Designing a minibinder against a bacterial globin

The binder covers a largely helical surface of a globin from the Terrabacteria group. Aromatic and methionine side chains form much of this surface, with histidine and arginine along one side.

Target sequence: MEQTLYDQVGGEPFFEKLVAAFYVAIEQDELLRPMYPEDLEDSKRTMVLFLSQYWGGPTTYMQERGHPRLRMRHAPFRITKMARDHWMIAMSSALESVRSELTVDQFEEMTAYFEMAAHQMRNV

Starting binder sequence: GEPMNAKDRKVYENFIAMNERMLAVATDREDRRAARSDIRMLKRAIRRGRLVNIRHLFAPAFLPYD

This is the structural model for those sequences.
Amino acid sequence: MEQTLYDQVGGEPFFEKLVAAFYVAIEQDELLRPMYPEDLEDSKRTMVLFLSQYWGGPTTYMQERGHPRLRMRHAPFRITKMARDHWMIAMSSALESVRSELTVDQFEEMTAYFEMAAHQMRNV
Amino acid sequence: GEPMNAKDRKVYENFIAMNERMLAVATDREDRRAARSDIRMLKRAIRRGRLVNIRHLFAPAFLPYD
């Protein structure tokens, strides 16, 4: 009877919708857009898979890409305060676009996750 | 690190569960070792009530793959 947040919000289609909205905002942001590759489809898919896995969906991300600790051990990740702030604006916009699909508790849990993500990603 | 609040703890608990699910299906020795290592680190952080660096667990989803 226990449901994961992934199942509660409608599974992969929900995360596809959220990520699509996020990347619409990324495409329009002059500071963020250059940080991403010309073709965004792999980036979108990666994010869908990772968020799905995080909230209790399939482990497809790990099966295709390996464990994040191994994949990220040599990758430099630096974002400025400004990039982090722009990123949070983009993510907040995406969350608002799907807010009617979320309970208050689900919205708060997802917000806390993305706030911690932004905090962890900032180097300055 | 910074003190851990209840929302932070939930995020860390979700990452533990994620890594446990990964460990249950992983066949690659290095993937299993990485999952076990992250579980230990996250559990220790929760016990101590302090945030630690878990950037590698967020970065793959949010920055472009290179």

The 66-residue binder has three helices. The first crosses the target's Tyr54 and Met116, the second lies beside its His67 and Arg69, and the third reaches toward its Trp87 and Met121. Every structure and outcome here is computed, and no binding has been measured.

Each variant is built on the current lead, the best design so far, and compared with it. Swapped residues always belong to the binder, and the residues they touch belong to the target.

The first variant has aspartate in place of Ala34, which touches His67, Arg69 and Leu70, and leucine in place of Phe58, which rests against Tyr113, Met116, Ala117 and Gln120. It ranks level with the starting design, which remains the lead. Leu58 keeps the same neighbours, suggesting that this patch accepts a nonaromatic hydrophobic group. Asp34 forms a salt bridge with Arg69, but the binder's Asp38 loses its own.

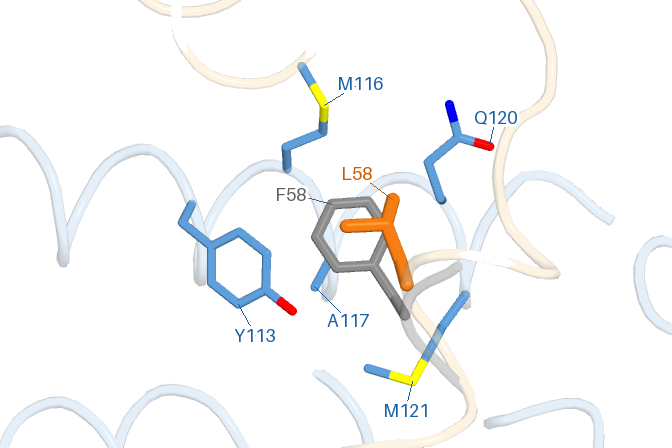
Leucine in place of Phe58 near the target's Tyr113, Met116 and Gln120, with the old side chain gray, the new one orange and target residues blue. Dashes in these pictures mark polar contacts in a single prediction; some don't hold up in repeat predictions, and the text doesn't count them.

Next, alanine in place of Asp31 removes a side chain that touches Met62 and hydrogen bonds to the His67 backbone. Tyrosine in place of Arg55 removes one that bonds to Asn123 and the Phe77 backbone. Predicted affinity is essentially unchanged. Those bonds disappear, but Tyr55 lies against Met72, Met121 and Val124, perhaps compensating with nonpolar contact.

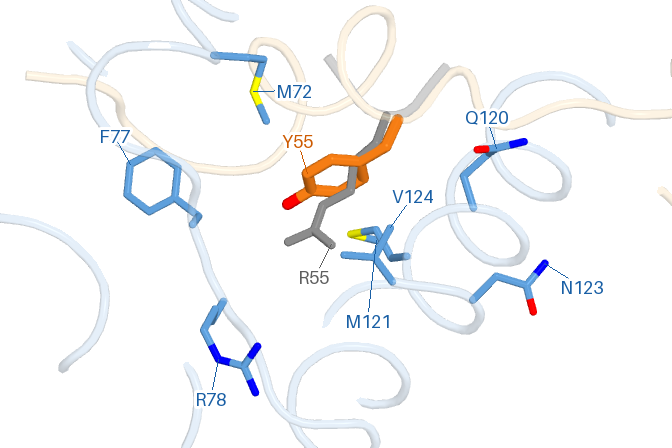
Tyrosine in place of Arg55, with the target's Met72, Phe77, Met121, Asn123 and Val124.

Another variant puts arginine in place of Glu2, isoleucine in place of Asp8, serine in place of Ala35 and phenylalanine in place of Leu63. Glu2 and Ala35 only graze the target, Asp8 touches Met116, and Leu63 meets Phe77 and Met121. The ranking holds steady. Phe63 adds Met72 to its neighbours, while the other swaps gain no new partners.

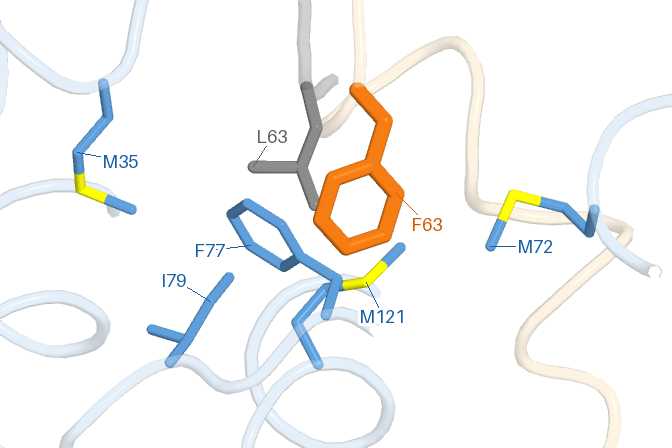
Phenylalanine in place of Leu63, beside the target's Met72, Phe77 and Met121.

Alanine in place of Met22 shortens a side chain lying against Gln53, Met62 and His67. With it come asparagine in place of Asp31, by Met62 and His67, histidine in place of Tyr65, by Arg71, and phenylalanine in place of Asp66, which has no lasting contact. This variant ranks higher and becomes the current lead, carrying all four swaps forward. Ala22 still touches Met62, Asn31 keeps the bond to the His67 backbone, His65 hydrogen bonds to Arg71, and Phe66 meets Phe77. The new aromatic contact may help, but no swap is tested alone.

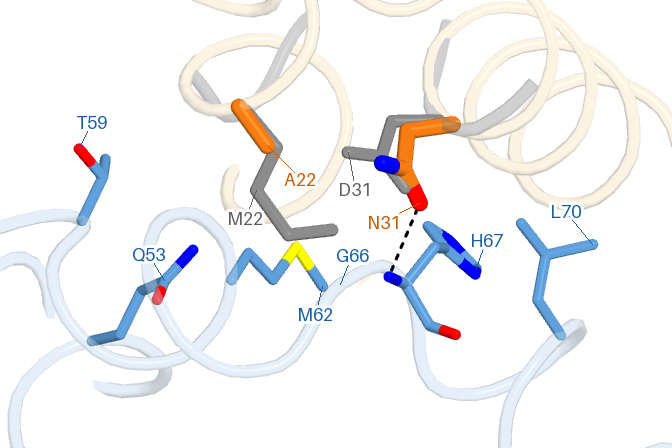
Alanine in place of Met22 and asparagine in place of Asp31, near the target's Gln53, Met62 and His67.

On this lead, threonine in place of Phe15 removes a ring that touches Phe50, Tyr54 and Tyr113, and glutamine in place of Phe62 removes one that touches Trp87 and Ala117. Predicted affinity decreases. Thr15 hydrogen bonds to Tyr54 and Gln62 to Tyr113, but these bonds probably repay too little of the hydrophobic burial that the rings provide.

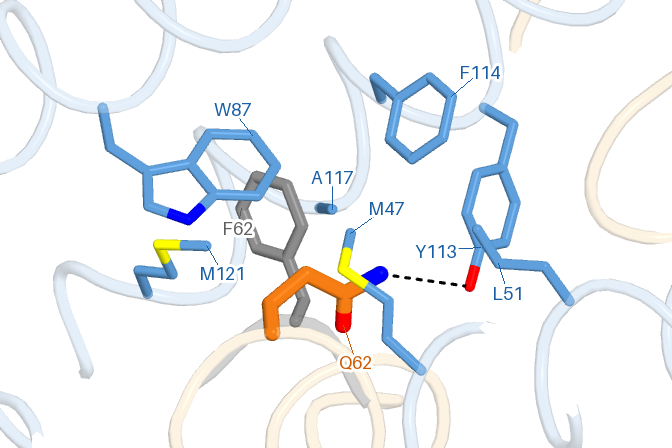
Glutamine in place of Phe62, among the target's Trp87, Tyr113, Ala117 and Met121.

Serine in place of Asp38, which forms a salt bridge with Arg69, is paired with lysine in place of Pro60, which nestles against Phe50, Tyr61 and Pro68. The variant is less likely to bind, by the model. Both new side chains merely brush the target. The lost charge pair, the lost nonpolar fit or both could be responsible.

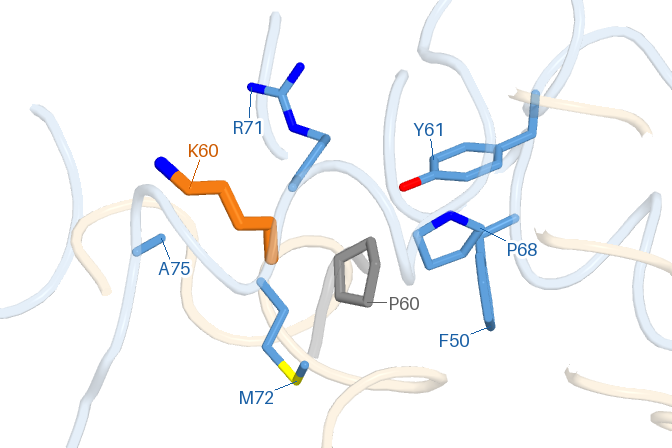
Lysine in place of Pro60, with the target's Phe50, Tyr61, Pro68 and Arg71.

The next variant has aspartate in place of Glu2, which now bonds to His119, and threonine in place of Glu30, which grazes Leu70. It also has glutamate in place of both Asp38, the partner of Arg69, and Ala61, which touches Phe50. It ranks lower. Asp2 loses contact, Thr30 meets Leu70, and Glu38 keeps the salt bridge. Glu61 leaves Phe50 to pair with Arg65 and Arg71, so a charge there may disturb the third helix's fit despite the added bridges.

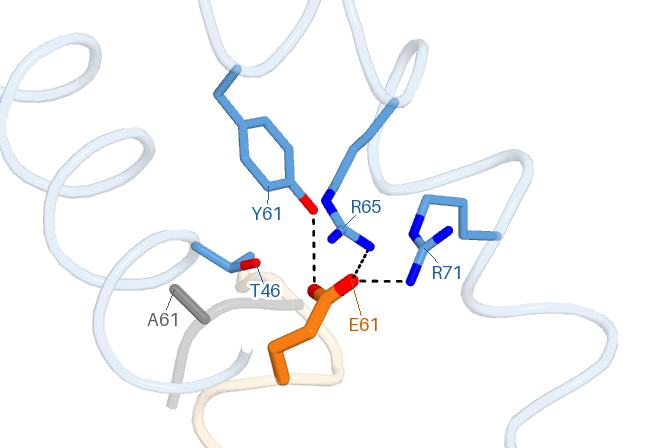
Glutamate in place of Ala61 near the target's Thr46, Arg65 and Arg71, with the old binder laid onto the new pose.

Leucine in place of Ala61 puts a larger nonpolar group beside Phe50, while glutamine in place of Met18 alters a contact with Phe50, Gln53, Tyr54 and Met62. Predicted affinity stays about the same. Leu61 reaches Leu51, Trp87, Tyr113 and Phe114, whereas Gln18 gives up Phe50 and Met62 and bonds to the Tyr54 backbone. A gain at one position may offset a loss at the other.

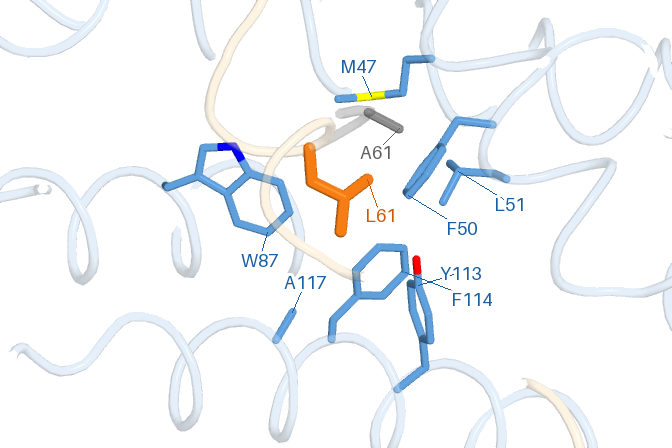
Leucine in place of Ala61, among the target's Phe50, Leu51, Trp87, Tyr113 and Phe114.

Leucine in place of Asn14 removes an amide bonded to Tyr54 and Glu109, and glutamine in place of Asn31 lengthens one bonded to the His67 backbone. The variant is about as likely to bind, by the model. Leu14 still touches Tyr54 and Gln31 touches Gly66, but the bonds are gone. They may be worth little because water can satisfy the same groups.

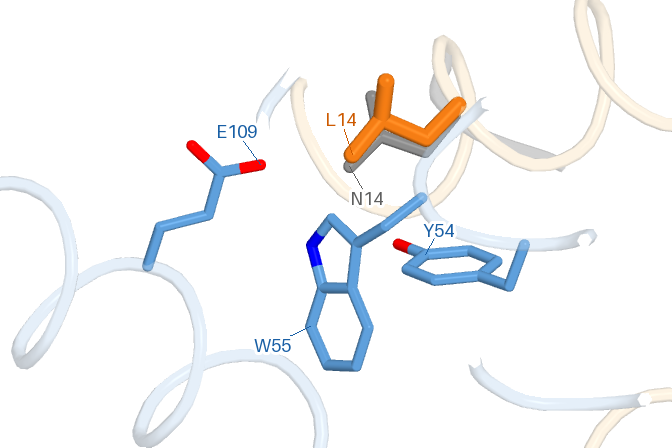
Leucine in place of Asn14, beside the target's Tyr54, Trp55 and Glu109.

Isoleucine in place of Val11, which lies against Tyr113 and Met116, comes with methionine in place of Ala35, which scarcely reaches His67. Predicted affinity increases, and the variant becomes the current lead with both swaps. Ile11 extends to Ala112, and the binder's Met35 settles against Met62 and His67. Both plausibly fill spare room with nonpolar atoms, although their shares cannot be separated.

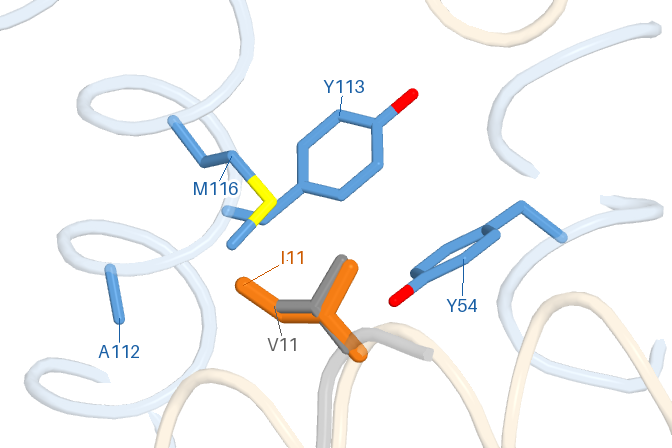
Isoleucine in place of Val11, with the target's Tyr54, Ala112, Tyr113 and Met116.

Then comes arginine in place of Lys10, which touches Glu109, with serine in place of Pro64, which touches Ser43 and Thr46. The result ranks alongside the lead, which is retained. Arg10 forms a salt bridge with Glu109, and Ser64 hydrogen bonds to Tyr23 and Ser43. The cost of shedding water may cancel these polar gains.

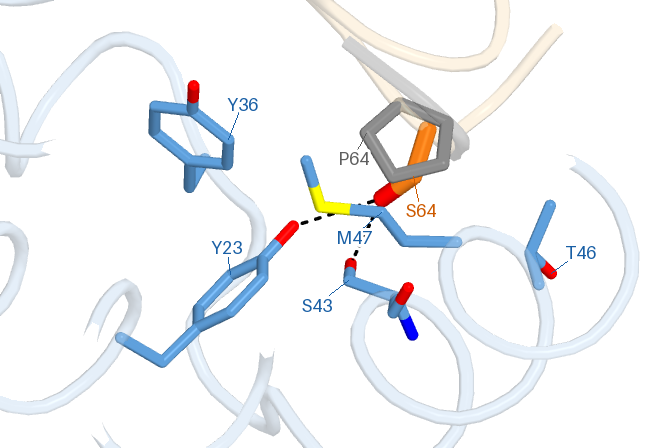
Serine in place of Pro64, near the target's Tyr23, Ser43 and Thr46.

A further variant has arginine in place of Glu2, at the fringe by His119, and glycine in place of Asn14, which bonds to Tyr54 and Glu109. It adds phenylalanine in place of Met18, by Phe50 and Tyr54, and glutamate in place of Phe62, now among Ile79, Trp87 and Met121. By the model, it is less likely to bind. Arg2 and Gly14 make little or no contact, and Phe18 adds Tyr61. Glu62 bonds to Tyr113 but loses Ile79 and Met121. As with glutamine, a polar group probably suits this greasy pocket poorly, though glycine may also loosen the first helix.

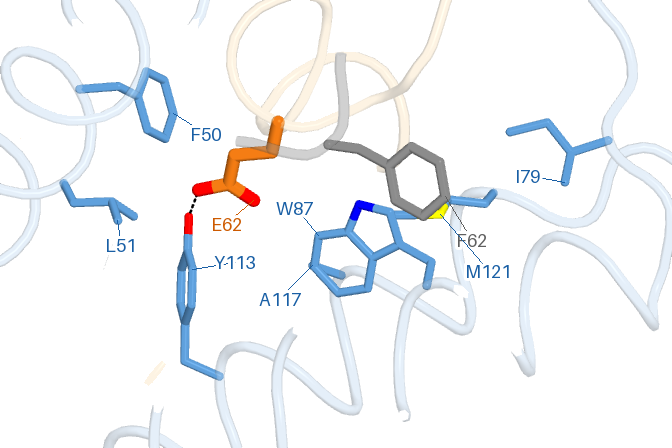
Glutamate in place of Phe62, among the target's Phe50, Ile79, Trp87, Tyr113 and Met121.

Proline in place of Asn19, which hydrogen bonds to His67, is combined with aspartate in place of Ala34, against His67, Arg69 and Leu70. Predicted affinity decreases sharply. Pro19 has no lasting contact, Asp34 keeps only Arg69 as a salt bridge partner, and the binder's Met18 loses Phe50 and Tyr54. Since Asp34 is tolerated in the first variant, proline is the likelier cause: it lacks the backbone hydrogen that a helix needs.

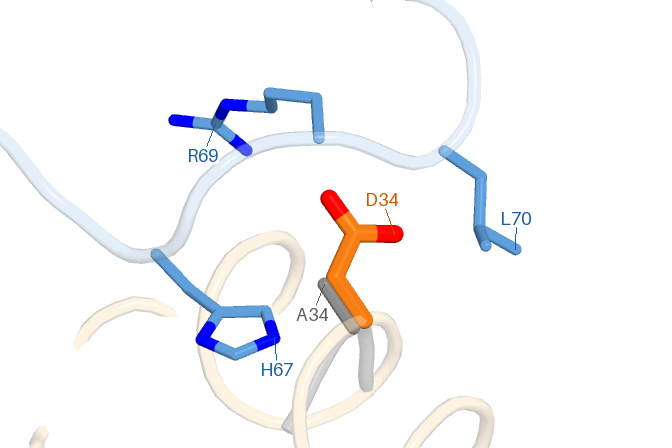
Aspartate in place of Ala34, beside the target's His67, Arg69 and Leu70.

Tryptophan in place of Asp8, which touches Met116, accompanies tyrosine in place of Phe15, against Tyr54 and Tyr113. The ranking hardly moves. Trp8 also reaches Gln120, and Tyr15 keeps the ring contacts while bonding to Tyr113. The binder's Lys7 and Ile11 both lose Ala112, which may offset these additions.

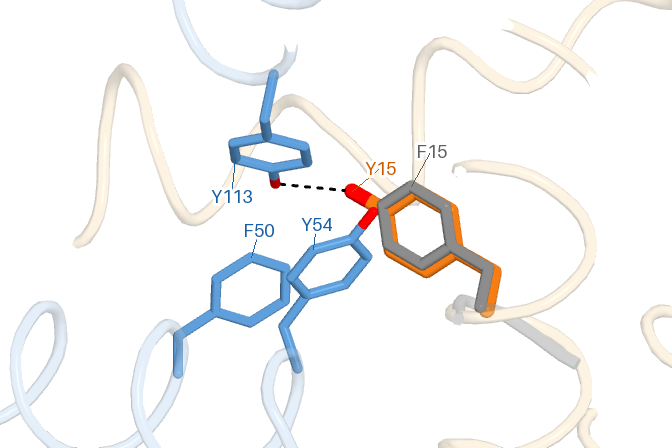
Tyrosine in place of Phe15, with the target's Phe50, Tyr54 and Tyr113.

Another variant carries valine in place of Lys7, by Ala112, and methionine in place of Phe15, by Tyr54 and Tyr113. It also has leucine in place of Met18, by Phe50 and Tyr54, and arginine in place of Pro60, by Phe50, Tyr61 and Pro68. It ranks lower. Val7 only skims Ala112, Met15 loses Tyr113, and Leu18 loses both aromatic neighbours. Arg60 sits close to the like charges of Arg65 and Arg71. Repulsion, which could also affect the earlier lysine, and thinner packing are both plausible causes.

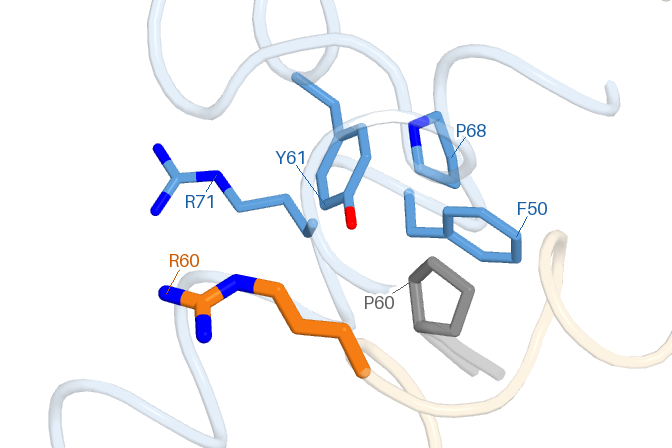
Arginine in place of Pro60, near the target's Phe50, Tyr61, Pro68 and Arg71.

Aspartate goes in place of both Glu30, which grazes Leu70 and Arg73, and Val52, whose backbone bonds to Gln120. Predicted affinity shows no real change. Asp30 remains peripheral, and Asp52 preserves the bond, as expected for one that does not involve the side chain.

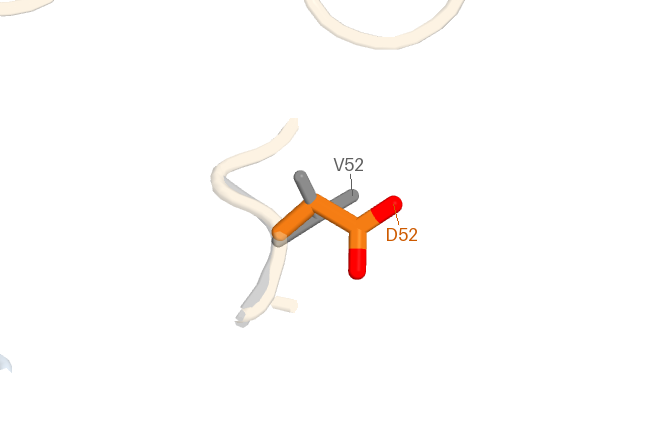
Aspartate in place of Val52, with no target residue close enough to be drawn.

Alanine goes in place of both Leu57, which lightly brushes Phe50, His67 and Pro68, and Phe66, which rests against Met72 and Phe77. The variant ranks with the lead and does not replace it. Ala66 loses those neighbours and bonds through its backbone to Arg65. The Phe66 ring therefore seems dispensable here, which cautions against crediting it for the earlier gain.

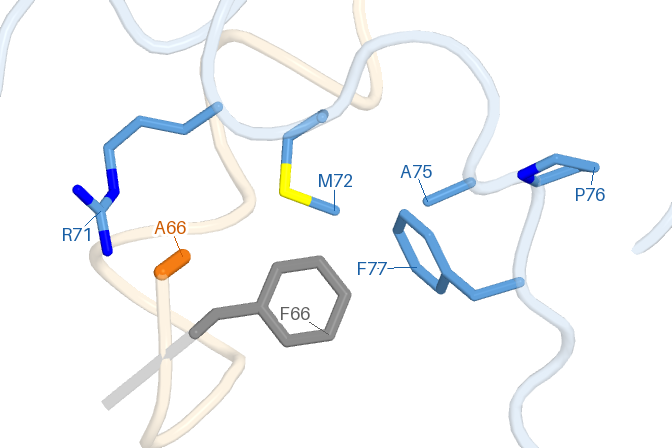
Alanine in place of Phe66, with the target's Arg71, Met72 and Phe77.

The best design overall is the lead that carries Ile11, Ala22, Asn31, Met35, His65 and Phe66. It ranks far higher than the starting design, and its interface is predicted with confidence.

Final binder sequence: GEPMNAKDRKIYENFIAMNERALAVATDRENRRAMRSDIRMLKRAIRRGRLVNIRHLFAPAFLPHF

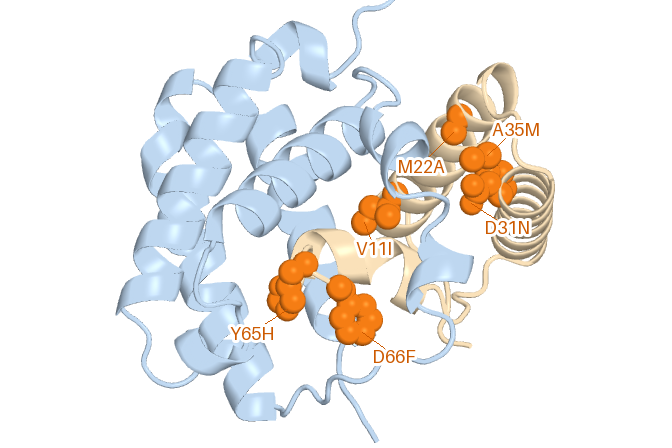
The final complex, with the target pale blue, the binder pale orange and side chains that differ from the start as orange spheres.

The predictions favor a binder anchored by nonpolar side chains, although grouped swaps make each position's role an inference. In the first helix, they favor isoleucine at 11 against the target's Ala112, Tyr113 and Met116, and an aromatic ring at 15 against its Tyr54 and Tyr113. Alanine at 22 and methionine at 35 suit the surface around the target's Met62. The third helix does well with phenylalanine or leucine at 58, proline at 60, alanine or leucine at 61, and phenylalanine at 62 beside the target's Trp87. An acidic residue at 38 pairs with the target's Arg69.

The predictions argue against proline at 19, positive charge at 60, negative charge at 61 and polar replacements for Phe62. Binder positions 8, 10, 52, 57 and 64 appear more permissive. On this surface, extra hydrogen bonds and salt bridges bring no evident predicted gain when they displace a close nonpolar fit.